Side-chain swaps in a nanobody designed against a Labrys DUF982 protein

The target is a DUF982 domain-containing protein from Labrys.

Target sequence: MSTIPFHHPVSFRLGKGRVVVVRSVQEALDFLDNRWPEVGDDLYIAARSACLEALMDPGKAKAARYAFIDALGEAGLEPAFEFGFMAAMANSSRHRMSS

Starting nanobody, numbered sequentially: QVQLQESGGGLVQAGGSLRLSCAASGSYDDIDMYGWYRQAPGKQRELVAVIMDERTRYADSVKGRFTISRDNAKNTVYLQMDSLRPEDTAVYYCNALDLRGPIRDYWGQGTQVTVSS

The predicted pose of the binder on its target:
């Protein structure tokens, strides 16, 4: 399948200070399918379906990105904030929007 | 709710063909999307093919060899698997998504496909 990039990557903390960066619909689906801590919750299912819809319609990649972010919140895997050094810093951080 | 029943798996020699079927039954409105996944022992589950309406997408490893299709009258989805290779050996799972109202995600029990060299 052709890669369907997110318009902005999704970064989130996994474990102690480790930041994961997800850059595409396909990478989000791989994480949802194989690395998700607690499958079966409502936002997890919504994120998986939104990512699958975006495979069929790349114009839905933005909606899939937001659904993936919502599922991260449900799972306690909060996105790293683009505004906060502390949230994004563990590995190689981007200080693009620190305030 | 929805039950998915897979069939058509089995043992086949490399270069052979199999056709998997997944019949949906139970109380549901419409299934919006079907997918086939596979998982070989010790490996991660991977998406093989997905169909929504007339649109299909395939994993690069199966493109040109596998064909997903559906028969809406029978609520059945198929995976035609041609030019099979030993690396296609896996349990194949049918997946269905009902996108109306609360999103519902249904899985079959899986069917074994074994491709001998």
């Amino acid at each position: 399948m052709s890669t369907i990039p997110f318009h902005h990557p999704v970064s989130f903390r996994l474990g102690k200070g480790r930041v994961v960066v997800v850059r595409s619909v396909q990478e989000a689906l791989d994480f949802l399918d194989n690395r998700w801590p607690e499958v079966g919750d409502d936002l997890y299912i919504a994120a998986r379906s939104a990512c699958l819809e975006a495979l069929m319609d790349p114009g839905k990649a933005k909606a899939a990105r937001y659904a993936f972010i919502d599922a991260l919140g449900e799972a306690g895997l909060e996105p790293a904030f683009e505004f906060g050094f502390m949230a994004a810093m563990a590995n190689s951080s981007r200080h693009r929007m620190s305030s | 709710q929805v039950q998915l029943q897979e069939s058509g798996g089995g043992l086949v020699q490399a270069g052979g063909s199999l056709r998997l079927s997944c019949a949906a039954s139970g109380s549901y409105d419409d299934i919006d999307m079907y997918g086939w996944y596979r998982q070989a022992p010790g490996k991660q589950r991977e998406l093989v093919a997905v169909i929504m309406d007339e649109r299909t997408r395939y994993a690069d490893s199966v493109k040109g060899r596998f064909t997903i299709s559906r028969d809406n009258a029978k609520n059945t989805v198929y995976l035609q698997m041609d030019s099979l290779r030993p690396e296609d050996t896996a349990v194949y799972y049918c997946n269905a998504l009902d996108l109306r109202g609360p999103i519902r995600d249904y899985w079959g029990q899986g069917t074994q496909v074994t491709v001998s060299s």

All structures and outcomes here are computed rather than measured.

Predicted affinity following M33K/V50M/R55N turns out much lower than that of the starting design, which remains the incumbent. Originally, binder Met33 lies against target Leu52 and Glu53, while binder Val50 and Arg55 rest on target Met56. The candidate has no reliable modelled placement, so the loss cannot be traced to one swap.

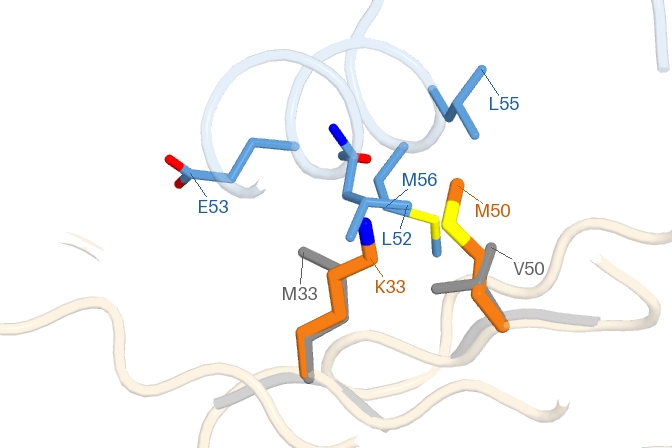
M33K and V50M overlaid on the earlier pose near target Leu52, Glu53 and Met56, with old side chains gray, new ones orange and target residues blue. Here and below, any dashes link polar atoms that lie close in one sampled model; only those that persist from model to model count as bonds in the text.

Following V50I/R55Y/R57L, the modelled complex is far less stable, and the incumbent stays. All three original CDR2 residues contact target Met56, and binder Arg57 also hydrogen-bonds to the backbone of target Leu55. Removing two arginines may cost useful polar interactions, but the candidate's position is too uncertain to tell.

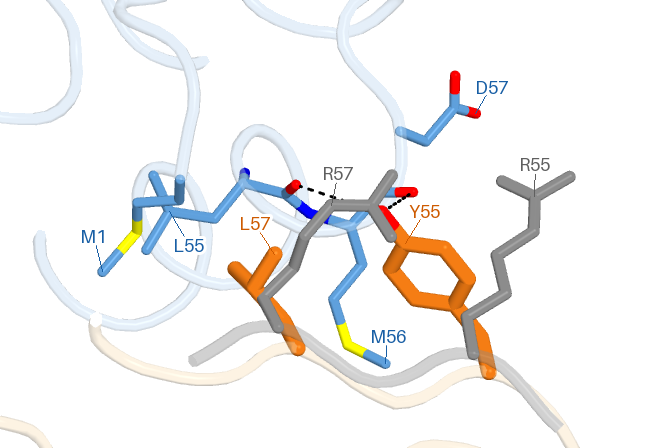
R57L and R55Y beside target Leu55, Met56 and Asp57.

Where V50I/I51D/Y58F is made, predicted affinity is essentially preserved, and the swaps are not kept. Binder Ile50 reaches target Met1, Leu52 and Leu55 as well as Met56. Binder position 51 loses its faint contact with target Met56, and position 58 loses a backbone hydrogen bond to target Met1. These changes may offset one another or simply matter little.

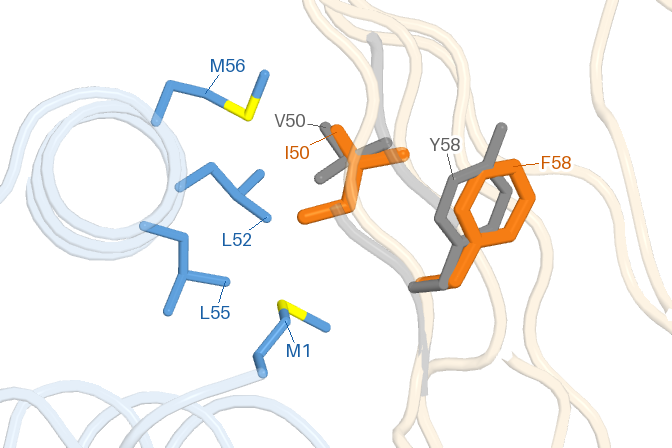
V50I and Y58F with target Met1, Leu52, Leu55 and Met56.

With R55F/L99Y/D105I, the binder is predicted to hold the target much less firmly, and the candidate is dropped. In the incumbent, binder Arg55 contacts target Met56, and in CDR3 Leu99 contacts target Glu53 while Asp105 forms a salt bridge with target Arg48. Isoleucine cannot supply that charge pair, a plausible cost, although no dependable pose emerges to separate the swaps.

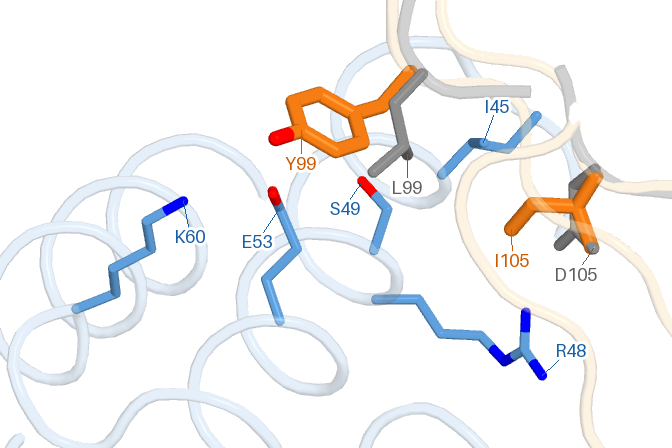
L99Y and D105I overlaid on the earlier pose near target Arg48, Ser49 and Glu53.

The M33F/Y58Q/A59V candidate's predicted grip is looser than the incumbent's, so it is set aside. It puts a rigid ring where flexible binder Met33 meets target Leu52 and Glu53, and alters two binder residues next to target Met1. Crowding is possible, but the modelled arrangement is too doubtful to establish a cause.

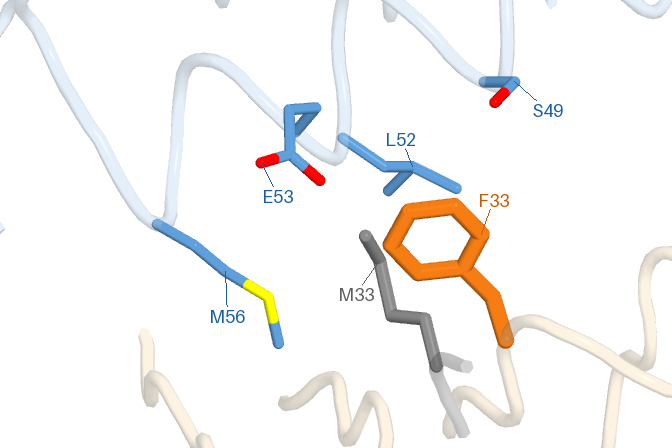
M33F among target Ser49, Leu52, Glu53 and Met56.

Predicted affinity following Y58M/L97P turns out lower, and the starting design again stands. Binder Tyr58 bonds to target Met1 through its backbone, and binder Leu97 only grazes target Arg48, Ser49 and Leu52. Proline removes a backbone hydrogen-bond donor and could distort the base of CDR3, though the new contacts cannot be placed with confidence.

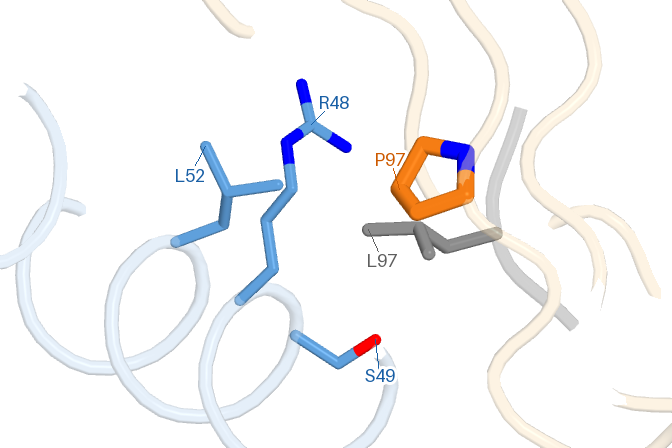
L97P near target Arg48, Ser49 and Leu52.

Following M52K/R104K, the modelled complex is more stable, and this candidate becomes the incumbent. Binder Lys52 retains methionine's contact with target Met56 and adds a salt bridge to target Glu53. Lysine suits such a boundary, with a hydrocarbon stem for the nonpolar neighbor and a charged tip for the acid. Binder Lys104 merely brushes target Ile45, so the new bridge is the likelier, though not isolated, explanation. The gain comes despite the like charge of nearby target Lys60 and the loss of binder Tyr58's backbone bond.

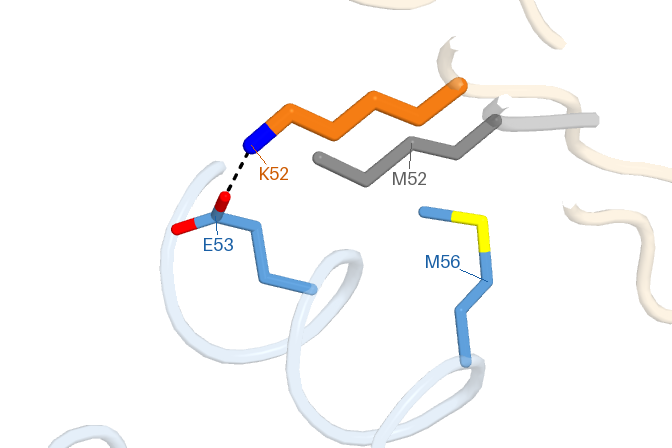
M52K beside target Glu53 and Met56.

Where R57Y is made, predicted affinity climbs, and the swap is carried forward. Binder Arg57 contacts target Leu55 and Met56 and hydrogen-bonds to the former's backbone. Tyr57 gives up that bond and lies against target Met1 and Leu55. This lone swap accounts for the gain, probably because an aromatic ring suits these nonpolar neighbors better than a charged group.

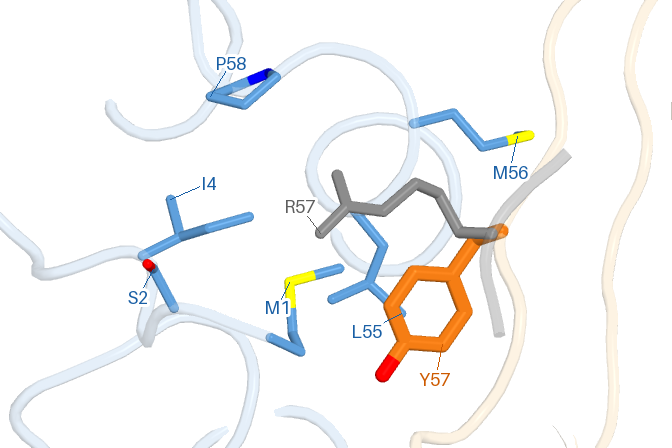
R57Y with target Met1, Leu55 and Met56.

With M33L/L97I/I103L, the binder is predicted to hold the target more firmly, and all three swaps join the incumbent. Binder position 33 keeps target Leu52 but trades Met56 for Ser49. Binder Ile97 adds target Arg48 to its Ser49 contact, and binder Leu103 adds target Asp42 to Ile45 and Ala46. Similar-sized nonpolar side chains seem to fit this helical face more closely, although their separate contributions are unknown.

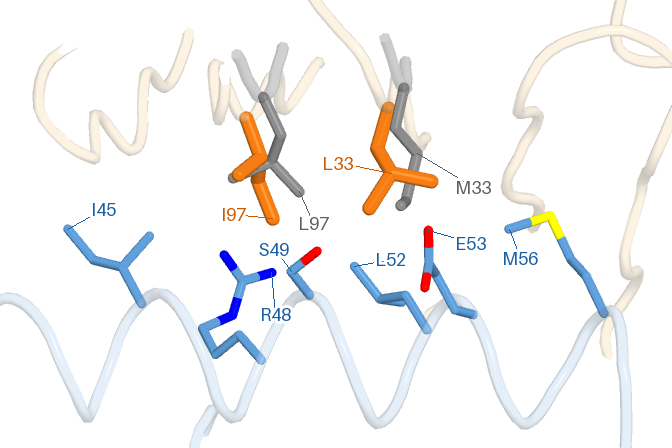
M33L and L97I along target Arg48, Ser49 and Leu52.

The D30S/V50P/D98Q candidate's predicted grip is tighter than before, making it the incumbent. Binder Pro50 contacts target Leu52 and Met56 just as valine does, position 30 stays clear of the target, and Gln98 only skims target Ile45. Binder Tyr57 gains contact with target Met56. These small shifts explain little, though removing two negative charges might help near a target surface with several acids.

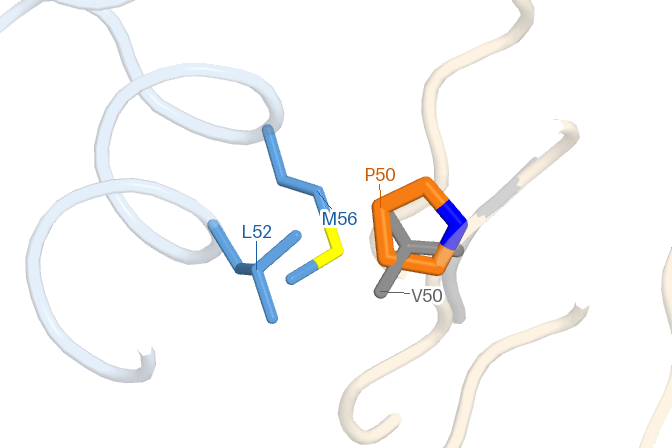
V50P against target Leu52 and Met56.

Predicted affinity following L103F turns out about unchanged, so leucine stays. Binder Phe103 covers the same target residues, Asp42, Ile45 and Ala46, while binder Leu99 picks up target Ile45. The site appears to accept a larger nonpolar group without rewarding it.

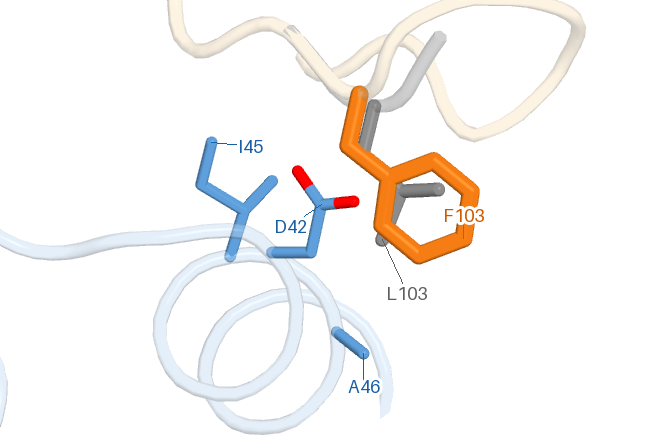
L103F over target Asp42, Ile45 and Ala46.

Following P50V/K104R, the modelled complex is about equally stable, and the incumbent is retained. Both swaps restore starting residues. Binder Val50 still meets target Leu52 and Met56, and Arg104 remains marginal at target Ile45, while binder Tyr57 loses target Met56. This suggests that neither Pro50 nor Lys104 is the main source of the earlier gains.

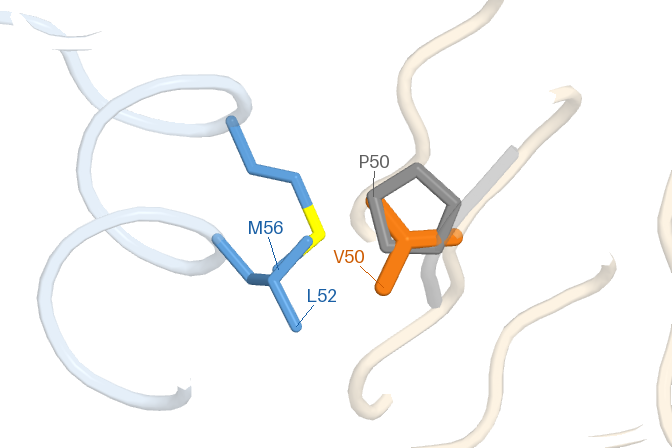
P50V next to target Leu52 and Met56.

Where Y57F is made, predicted affinity is preserved, and tyrosine is kept. Both rings at binder position 57 rest on target Leu55 and Met56. The hydroxyl therefore looks dispensable, supporting the inference that the ring provides the benefit over arginine.

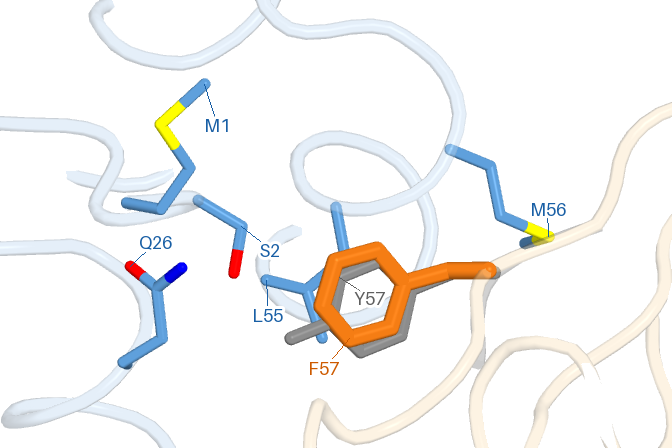
Y57F beside target Met1, Leu55 and Met56.

With P50Y/R55P/D105Y, the binder is predicted to hold the target far less firmly, and the candidate is discarded. It removes two of the incumbent's salt bridges, binder Arg55 to target Asp57 and binder Asp105 to target Arg48. It also puts a large ring where binder Pro50 meets target Leu52 and Met56. Any of these could be costly, and no trustworthy pose distinguishes them.

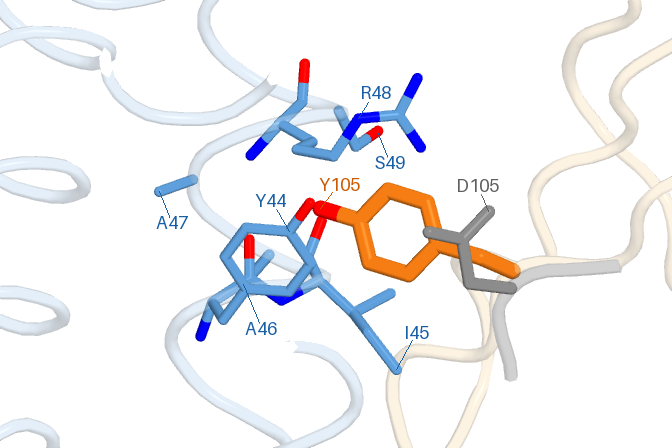
D105Y overlaid on the earlier pose near target Ile45 and Arg48.

The P50V/L103T/D105E candidate's predicted grip is looser than before, and the incumbent holds. Binder Val50 keeps its neighbors, and Glu105 preserves both the bridge to target Arg48 and contact with target Ile45. The smaller, more polar Thr103 loses target Ala46, and binder Tyr57 loses target Met56. Since valine is tolerated in an earlier candidate, reduced nonpolar coverage at 103 is a reasonable suspect, but the longer acid at 105 may also contribute.

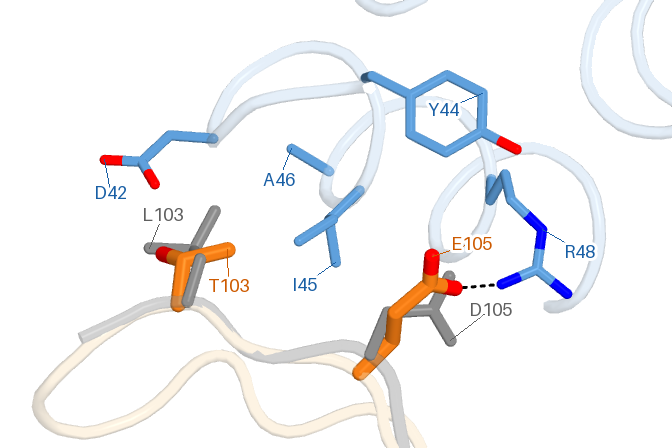
L103T and D105E near target Asp42, Ile45, Ala46 and Arg48.

Predicted affinity following P50S/K104G turns out roughly unchanged, and neither swap is adopted. Binder Ser50 makes only slight contact with target Leu52 and Met56, and Gly104 stays peripheral at target Ile45. Binder Tyr57 loses target Met56 and binder Leu103 loses target Ala46. Neither contact seems essential, so their loss alone is unlikely to explain the preceding candidate's decline.

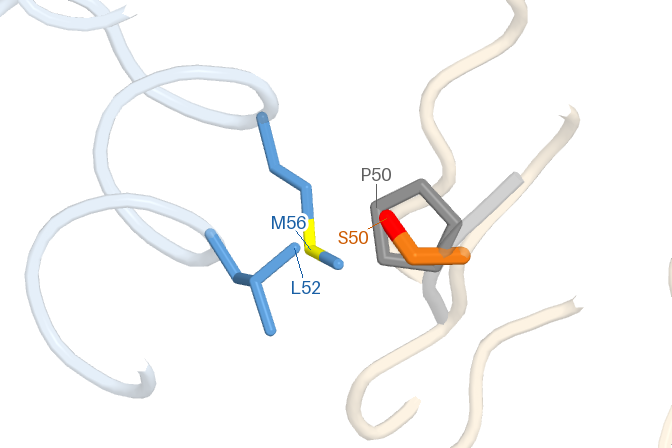
P50S near target Leu52 and Met56.

The best design overall is the incumbent, carrying D30S/M33L/V50P/M52K/R57Y/L97I/D98Q/I103L/R104K. Its interface is confidently modelled, and it is predicted to bind far better than the start.

Final nanobody: QVQLQESGGGLVQAGGSLRLSCAASGSYDSIDLYGWYRQAPGKQRELVAPIKDERTYYADSVKGRFTISRDNAKNTVYLQMDSLRPEDTAVYYCNAIQLRGPLKDYWGQGTQVTVSS

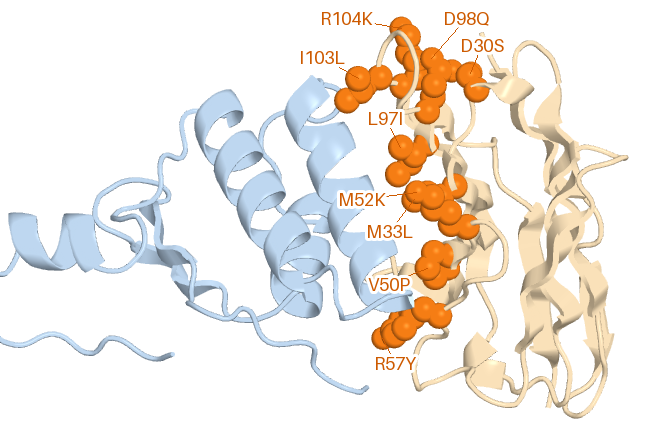
The whole final complex, with the target pale blue, the binder pale orange and side chains that differ from the start as orange spheres.

Against this target, the predictions favor nonpolar coverage of the helical face from Ile45 to Met56, supported by complementary charges. Binder position 57 is best served by an aromatic ring, tyrosine or phenylalanine, on target Leu55 and Met56. Binder position 103 takes leucine or phenylalanine over target Ile45 and Ala46, and aliphatic binder residues at 33, 97 and 99 cover the region around target Ser49. The favored charge pairs are binder Lys52 with target Glu53, binder Arg55 with target Asp57, and binder Asp105 with target Arg48. Unvaried binder residues add hydrogen bonds: Tyr37 and Asn95 to target Arg48, Tyr37 and Arg45 to target Asp33, and Asp60 to target Met1. Binder position 50 accepts proline, valine, isoleucine or serine, and position 104 appears permissive.

The predictions argue most against replacing binder Arg55, which is lost in every severe decline, and against removing the acid at 105. Binder tyrosine or methionine at 50, lysine or phenylalanine at 33, proline at 97 and threonine at 103 also appear only in candidates predicted to bind more weakly. Each of these warnings rests on swaps made in combination, so none is established individually.